# A minibinder against a fungal-type protein kinase domain-containing protein

The target was a fungal-type protein kinase domain-containing protein from Opisthokonta, possibly a single domain of it.

Target sequence: MDEKYVLDWLIKVINQLSQFAEDHDLTRTPARRRLAQPAQPIAGSIAKRKLDVGFVDNPDSTPDKKYKWSEILVPGKLKNDRKYDIPSGARLDLARYAREVFSAQDDRRFVLGFTLCGPILRVWEFDRCGGIASDGININKDGLRFISVMLGFLFMDRS

Starting binder: MDDFDEFLIQFSIFRLEFTIAYLRSEAEDSEDPEEVREEYEEMISEQLEELEELLRRVEEKESQ

Co-folded model of the target and the binder:
């Protein structure tokens, strides 16, 4: 199982969840949040960082669109193995993404992000001083908690 | 919410596929592949029980 499998699986699940919410009028206006897979490094920083996935509020993008850090609401980092769910692994990349979001969005008080390392989902809350992690959620054991987190990202207010 | 149960059925299938694919990867990298398979057999059994319950709920609603 490689990182592309994890990515394709996540996009498939989130697209289905979004479709369900739309079919039952659970979503807000048509300009709704989506899980984006940027094809290019994110603009608005000289670091040229590539983001695996991110929830964005600007859904009118084409596949060719170059996203900006000002458009990223919830960054995500994907790995194919639970062994990367350690401080020097996926967490470090996610913290770098959060720093870029803060630099591009000066009105953000905190940034939520997630890591998905094989079956282990972990939610992070960053402020400008540091980060706090949730406990790991094993998707193989607790699918409903995974869905609850994803619904939260899809419908949370921008603050 | 009948249609949420239908979503959960589809998600449960997607999750079962993910669990099996990850089991193969983890067992392949393990020094004790049989221990890995035993742990995953328990997870797969629990997921199948959950899926069976969802299917039973949908069938009951359709027969009303």
């Amino acid at each position: 199982m490689d990182e592309k499998y994890v990515l394709d699986w996540l996009i498939k699940v989130i697209n289905q969840l979004s479709q369900f919410a739309e079919d039952h009028d659970l979503t807000r206006t048509p300009a709704r949040r989506r899980l984006a897979q940027p094809a290019q490094p994110i603009a608005g920083s000289i670091a040229k960082r590539k983001l695996d996935v991110g929830f964005v509020d600007n859904p009118d993008s084409t596949p060719d669109k170059k996203y900006k850090w000002s458009e990223i609401l919830v960054p995500g980092k994907l790995k194919n193995d639970r062994k990367y769910d350690i401080p020097s692994g996926a967490r470090l990349d996610l913290a770098r993404y959060a720093r870029e979001v803060f630099s591009a969005q000066d009105d953000r008080r905190f940034v939520l992000g997630f890591t998905l390392c094989g079956p282990i989902l972990r939610v992070w809350e960053f402020d400008r001083c540091g980060g706090i992690a949730s406990d790991g959620i094993n998707i193989n054991k607790d699918g409903l908690r995974f869905i609850s987190v994803m619904l939260g990202f899809l419908f949370m207010d921008r603050s | 919410m009948d249609d949420f149960d239908e979503f959960l059925i589809q998600f449960s299938i997607f999750r079962l596929e993910f669990t099996i694919a990850y089991l193969r990867s983890e067992a392949e990298d393990s020094e004790d592949p049989e221990e890995v398979r035993e742990e995953y057999e328990e997870m797969i059994s629990e997921q199948l029980e959950e899926l069976e319950e969802l299917l039973r709920r949908v069938e009951e609603k359709e027969s009303q």

Every structure and binding effect described here was a computational prediction, not a measurement.

## Variant 1

The binder mutations arginine 15 to leucine and threonine 19 to histidine were assessed against the starting design, the first reference. The predicted verdict was a large loss. Arg15 had hydrogen-bonded to the backbone of target Ile139 and Asn140, and Thr19 to Asn140. Leucine's side chain cannot donate such bonds, and histidine is bulkier than threonine, but no reliable complex emerged to show which mattered.

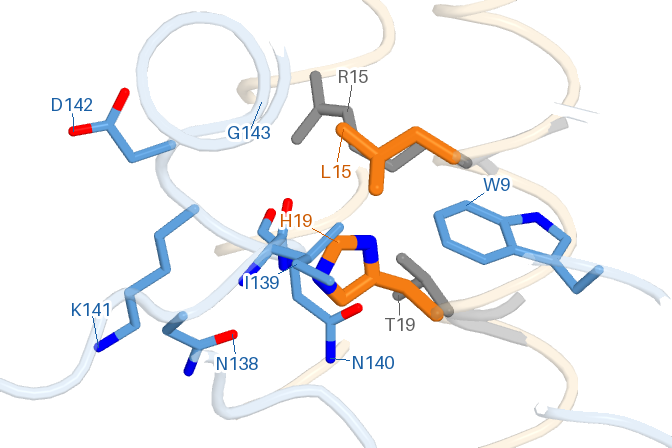
Arginine 15 to leucine and threonine 19 to histidine, overlaid on the reference pose near target Ile139 and Asn140, with old side chains gray, new ones orange and target residues blue. Dashes in these pictures mark polar contacts in a single prediction; only those that persist from model to model count as bonds in the text.

## Variant 2

Changing phenylalanine 4 to tyrosine, alanine 21 to proline and glutamate 26 to asparagine was expected to weaken binding severely. Phe4 had rested against target Phe20 and Ala21 against Tyr5, while Glu26 only grazed Arg82. The variant's placement was uncertain. Proline, which interrupts helical hydrogen bonding, was a plausible culprit within the binder's first helix.

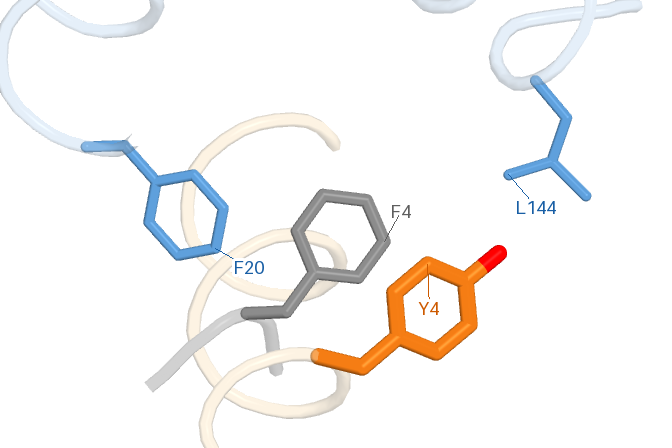
Phenylalanine 4 to tyrosine, beside target Phe20 and Leu144.

## Variant 3

With phenylalanine 11 to methionine, threonine 19 to phenylalanine and glutamate 26 to glutamine, the predicted hold on the target loosened greatly. Phe11 had occupied a hydrophobic patch formed by target Trp9, Val13, Gly143, Phe146 and Ile147. Flexible methionine may have filled it poorly, and Phe19 lacked threonine's hydrogen-bonding hydroxyl. No dependable pose was found.

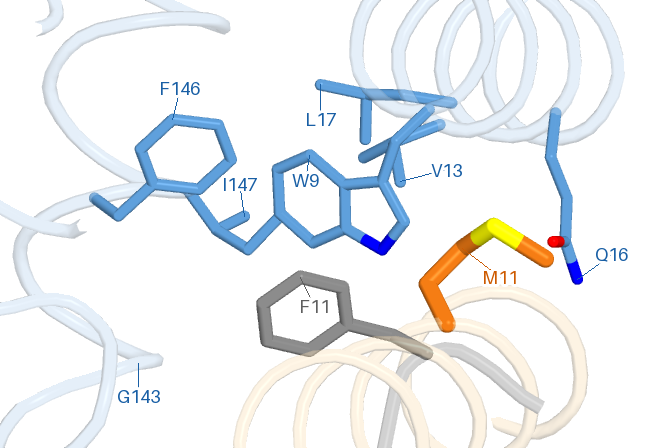
Phenylalanine 11 to methionine, overlaid on the reference pose among target Trp9, Val13, Phe146 and Ile147.

## Variant 4

With phenylalanine 14 to methionine and serine 25 to histidine, the modelled binder held the target more firmly. Met14 preserved the backbone hydrogen bond to target Trp9 and the packing against Lys12, Val13 and Gln16. His25 touched target Met1, as serine had, but also reached Asp81 with a hydrogen bond. That bond may have explained the gain, although neither mutation was tried alone. Both passed into the new reference.

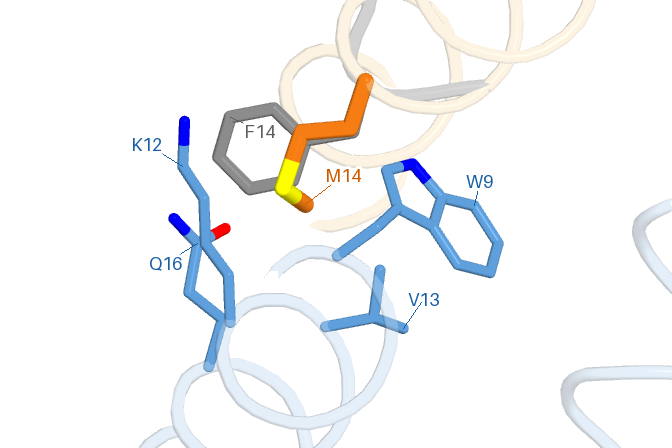
Phenylalanine 14 to methionine, beside target Trp9, Lys12, Val13 and Gln16.

## Variant 5

Phenylalanine 7 to serine, arginine 15 to isoleucine and glutamate 26 to glutamine came next. The computed verdict was a heavy loss, with no credible docking. Serine was probably too small to replace Phe7 against target Gln16, Leu17, Phe20 and Ile147. The other mutations removed Arg15's hydrogen-bonding group and the charge behind Glu26's salt bridge with target Arg82 in this reference.

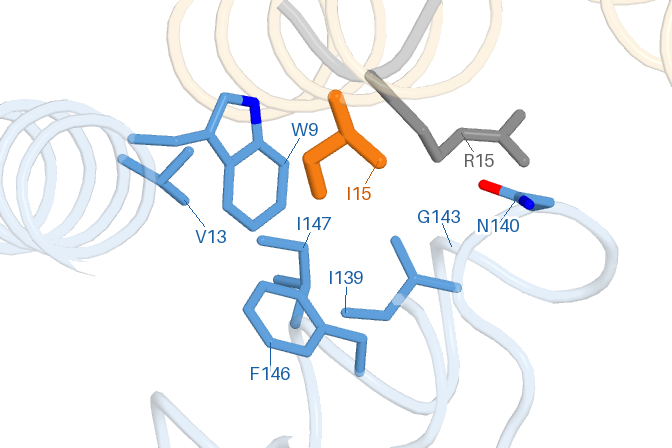
Arginine 15 to isoleucine, overlaid on the reference pose near target Ile139, Asn140 and Gly143.

## Variant 6

Mutating phenylalanine 7 to tyrosine, phenylalanine 18 to threonine and alanine 21 to methionine was predicted to weaken binding greatly. Tyr7 hydrogen-bonded to the backbone of target Val13 but lost Phe20 and Ile147. Thr18 hydrogen-bonded to target Trp9 but gave up the ring's packing on Met1, Tyr5, Trp9, Gly118 and Pro119. Met21 added contact with target Met1. The new polar bonds apparently could not repay the lost nonpolar burial.

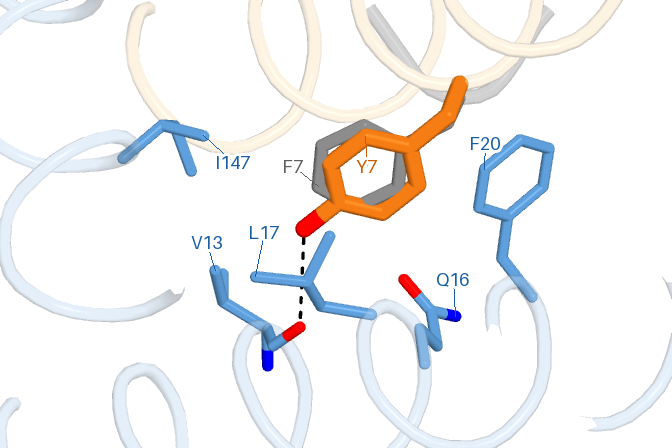
Phenylalanine 7 to tyrosine, among target Val13, Gln16, Leu17, Phe20 and Ile147.

## Variant 7

With phenylalanine 4 to leucine, glutamate 6 to lysine and methionine 43 to isoleucine, the computed grip tightened. Leu4 still lay against target Phe20, and Ile43, on the binder's second helix, still met target Asn140 and Lys141. Position 6 made no stable contact, and binder Met14 lost touch with target Gln16. The contacts did not explain the gain. This variant became the reference.

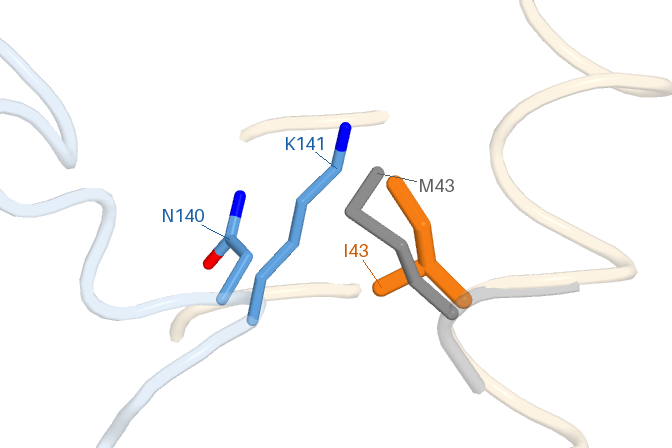
Methionine 43 to isoleucine, beside target Asn140 and Lys141.

## Variant 8

Carrying phenylalanine 7 to valine, arginine 15 to tyrosine and glutamate 39 to glutamine, the binder was predicted to hold far less firmly. Its position could not be established. Valine offered less hydrophobic surface than Phe7, and rigid tyrosine probably could not reproduce Arg15's bonds to the target backbone. Glu39 had merely brushed target Lys141.

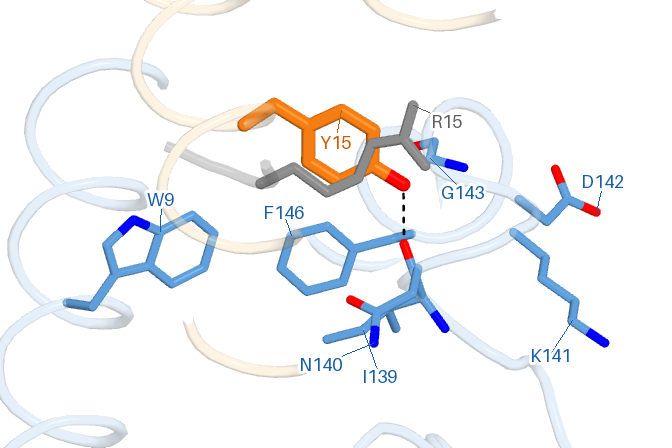
Arginine 15 to tyrosine, near target Ile139, Asn140 and Gly143.

## Variant 9

Threonine 19 to leucine was paired with tyrosine 22 to tryptophan. The predicted verdict was a large loss, without a trustworthy pose. Tyr22 had nestled against target Met1, Asp81, Gly118 and Pro119 and hydrogen-bonded to the Arg82 backbone. Tryptophan may have been too bulky there, while Leu19 could not keep threonine's bond to target Asn140.

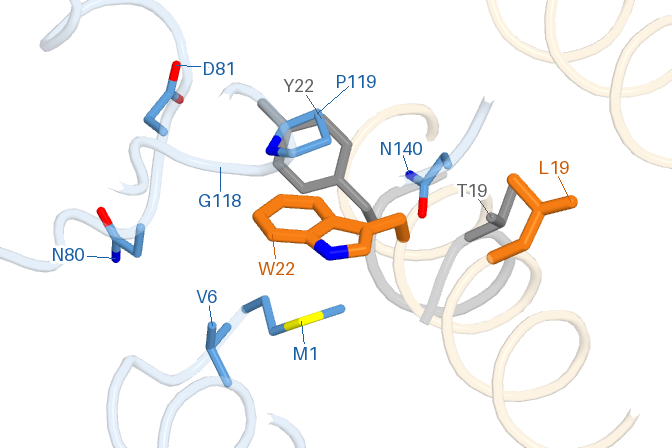
Tyrosine 22 to tryptophan and threonine 19 to leucine, near target Asp81, Pro119 and Asn140.

## Variant 10

Changing aspartate 2 to leucine, serine 12 to alanine and tyrosine 22 to aspartate was expected to leave binding about as it was. Asp22 still touched target Met1 and Pro119, and exchanged tyrosine's other contacts for a salt bridge with Arg82 and a hydrogen bond to Asn140. These plausibly offset the missing ring. Leu2 barely reached the target, Ala12 made no lasting contact, and the reference stood.

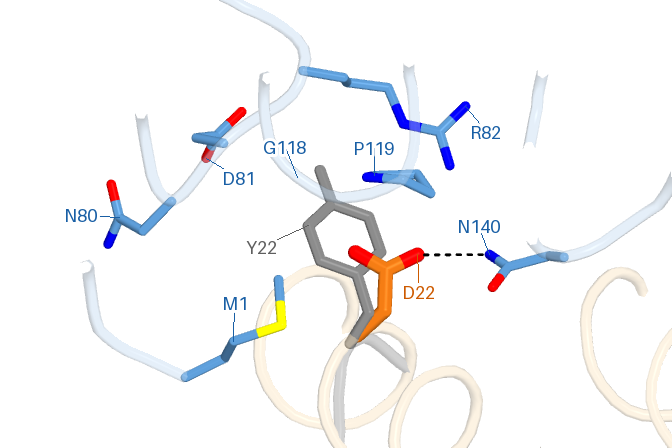
Tyrosine 22 to aspartate, near target Met1, Arg82, Pro119 and Asn140.

## Variant 11

With tyrosine 22 to aspartate, histidine 25 to tyrosine and leucine 55 to isoleucine, the modelled hold was essentially unchanged. Asp22 made the same exchange. Tyr25 kept the hydrogen bond to target Asp81 and packed there instead of on Met1, suggesting that either polar ring could serve. Position 55 lay outside the interface, and nothing was carried forward.

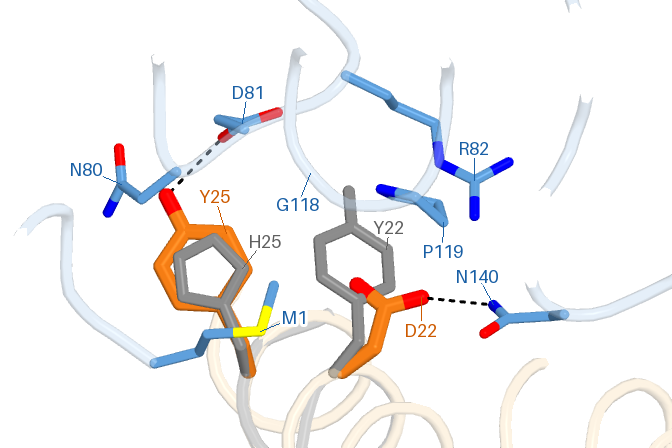
Tyrosine 22 to aspartate and histidine 25 to tyrosine, near target Met1, Asp81 and Arg82.

## Variant 12

With tyrosine 22 to aspartate and alanine 27 to valine, the modelled binder held about as firmly. Position 27 made no persistent contact, and Asp22 again paired with target Arg82. As in both preceding variants, binder Glu26 came close to the like-charged target Asp81, which may have cancelled some benefit. The reference remained.

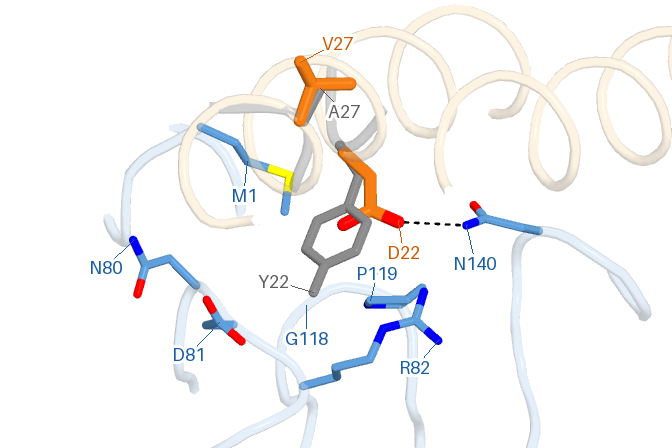
Tyrosine 22 to aspartate and alanine 27 to valine, with target Asp81, Arg82 and Asn140.

## Variant 13

Phenylalanine 7 to leucine was combined with phenylalanine 18 to histidine. The computed verdict was a loss. Leu7 retained target Gln16, Leu17 and Phe20 but missed Ile147, while His18 retained Met1, Trp9 and Pro119 but missed Gly118. Both smaller side chains seemed to fill their sites incompletely.

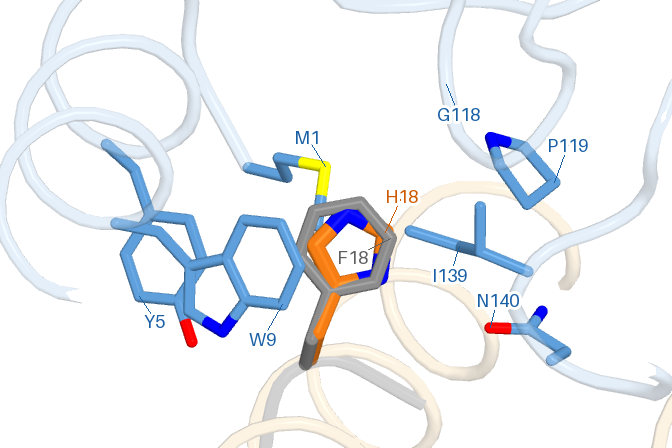
Phenylalanine 18 to histidine, among target Met1, Trp9, Gly118 and Pro119.

## Variant 14

Mutating arginine 15 to proline and phenylalanine 18 to isoleucine was expected to weaken binding drastically. No convincing complex formed. Proline eliminated the side chain that bonded to target Ile139 and Asn140 and probably distorted the helix, while isoleucine lacked the broad face that had covered target Trp9 and Pro119.

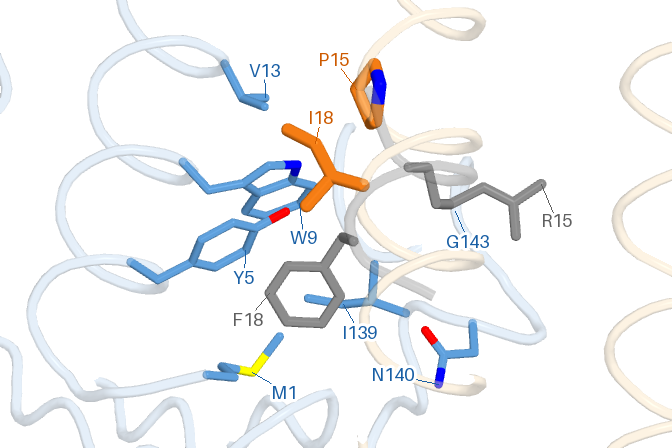
Phenylalanine 18 to isoleucine and arginine 15 to proline, overlaid on the reference pose near target Trp9, Ile139 and Asn140.

## Variant 15

With leucine 4 to glutamate and phenylalanine 18 to tyrosine, the predicted hold hardly changed. Glu4 still leaned on target Phe20. Tyr18 kept target Met1, Trp9 and Gly118, traded Pro119 for Tyr5, Val6 and Ile139, and hydrogen-bonded to the Gly118 backbone. Binder Arg15 lost its packing on target Ile139. A full-sized ring at position 18 apparently tolerated a hydroxyl, but the reference was retained.

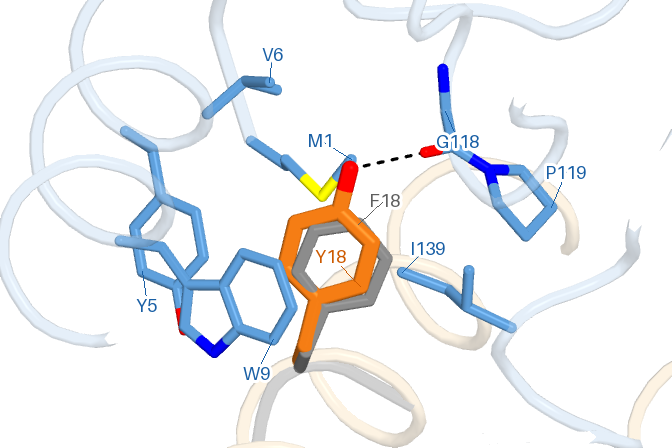
Phenylalanine 18 to tyrosine, among target Tyr5, Trp9, Gly118 and Ile139.

## Variant 16

With methionine 14 to asparagine, phenylalanine 18 to isoleucine and glutamate 39 to leucine, the modelled binder held much less firmly. Ile18 reached only target Tyr5 and Trp9, abandoning Met1, Gly118 and Pro119. Asn14 gained a hydrogen bond to target Gln16 but lost Lys12, which formed a salt bridge with binder Glu17. Leu39 had no stable partner. Polar gains again seemed a poor exchange for packing.

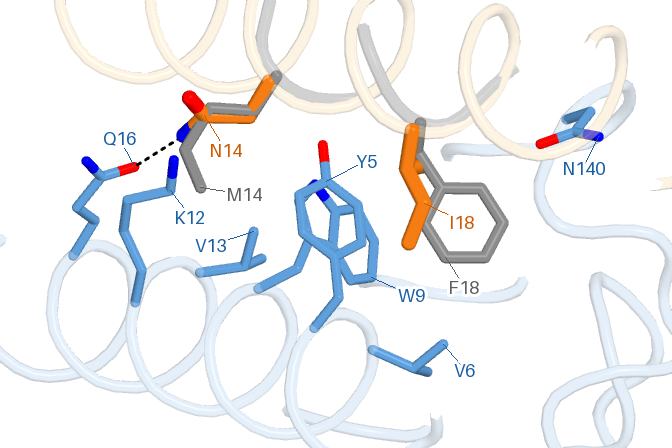
Phenylalanine 18 to isoleucine and methionine 14 to asparagine, near target Tyr5, Trp9, Lys12 and Gln16.

## Variant 17

Glutamate 17 to leucine was joined by glutamine 47 to histidine. The predicted verdict was a large loss, and the pose was unresolved. Glu17 had only skimmed target Tyr5, whereas Gln47 had hydrogen-bonded from the second helix to the backbone of target Asn140. Histidine may have lacked the geometry for that bond, though its effect was not isolated.

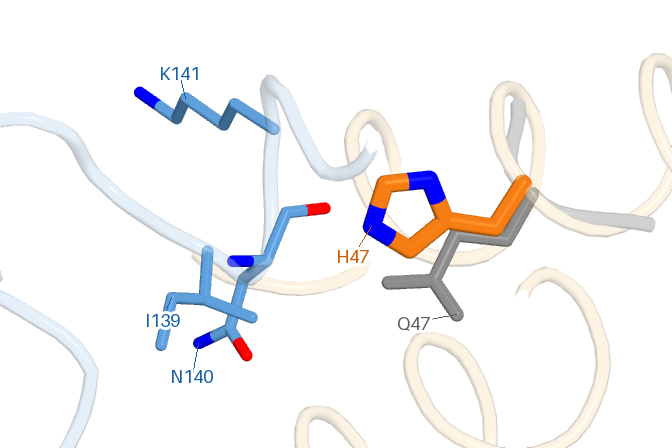
Glutamine 47 to histidine, overlaid on the reference pose beside target Ile139, Asn140 and Lys141.

## What the target favored

Variant 7 was the best design, with a confidently modelled interface. It differed from the start by Leu4, Lys6, Met14, His25 and Ile43.

Final binder: MDDLDKFLIQFSIMRLEFTIAYLRHEAEDSEDPEEVREEYEEIISEQLEELEELLRRVEEKESQ

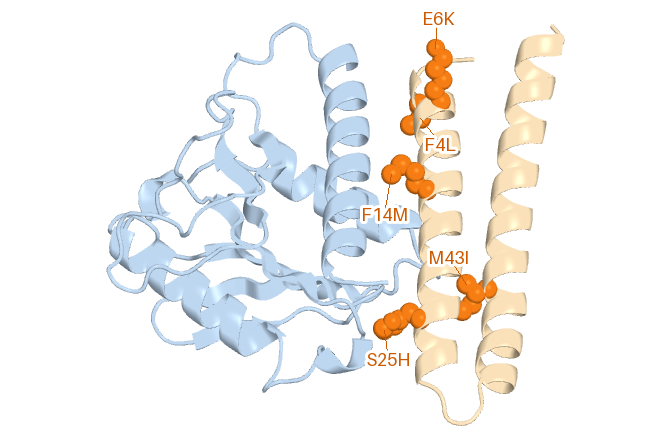
The final complex, with the target pale blue, the binder pale orange and the side chains that differ from the start as orange spheres.

The predictions favored large aromatic side chains along the binder's first helix: Phe7 against target Leu17, Phe20 and Ile147, Phe11 against Trp9, Val13 and Phe146, and phenylalanine or tyrosine at 18 near Trp9 and Gly118. They also favored keeping binder Arg15, Thr19 and Gln47, whose hydrogen bonds converged on target Asn140.

Other binder positions allowed more choice: leucine or glutamate at 4, methionine or phenylalanine at 14, tyrosine or aspartate at 22, histidine or tyrosine at 25 to bond with target Asp81, and isoleucine or methionine at 43. The predictions disfavored shrinking the central aromatics, replacing the partners of Asn140 and putting proline in the first helix. Because mutations always came in groups, each preference remained an inference.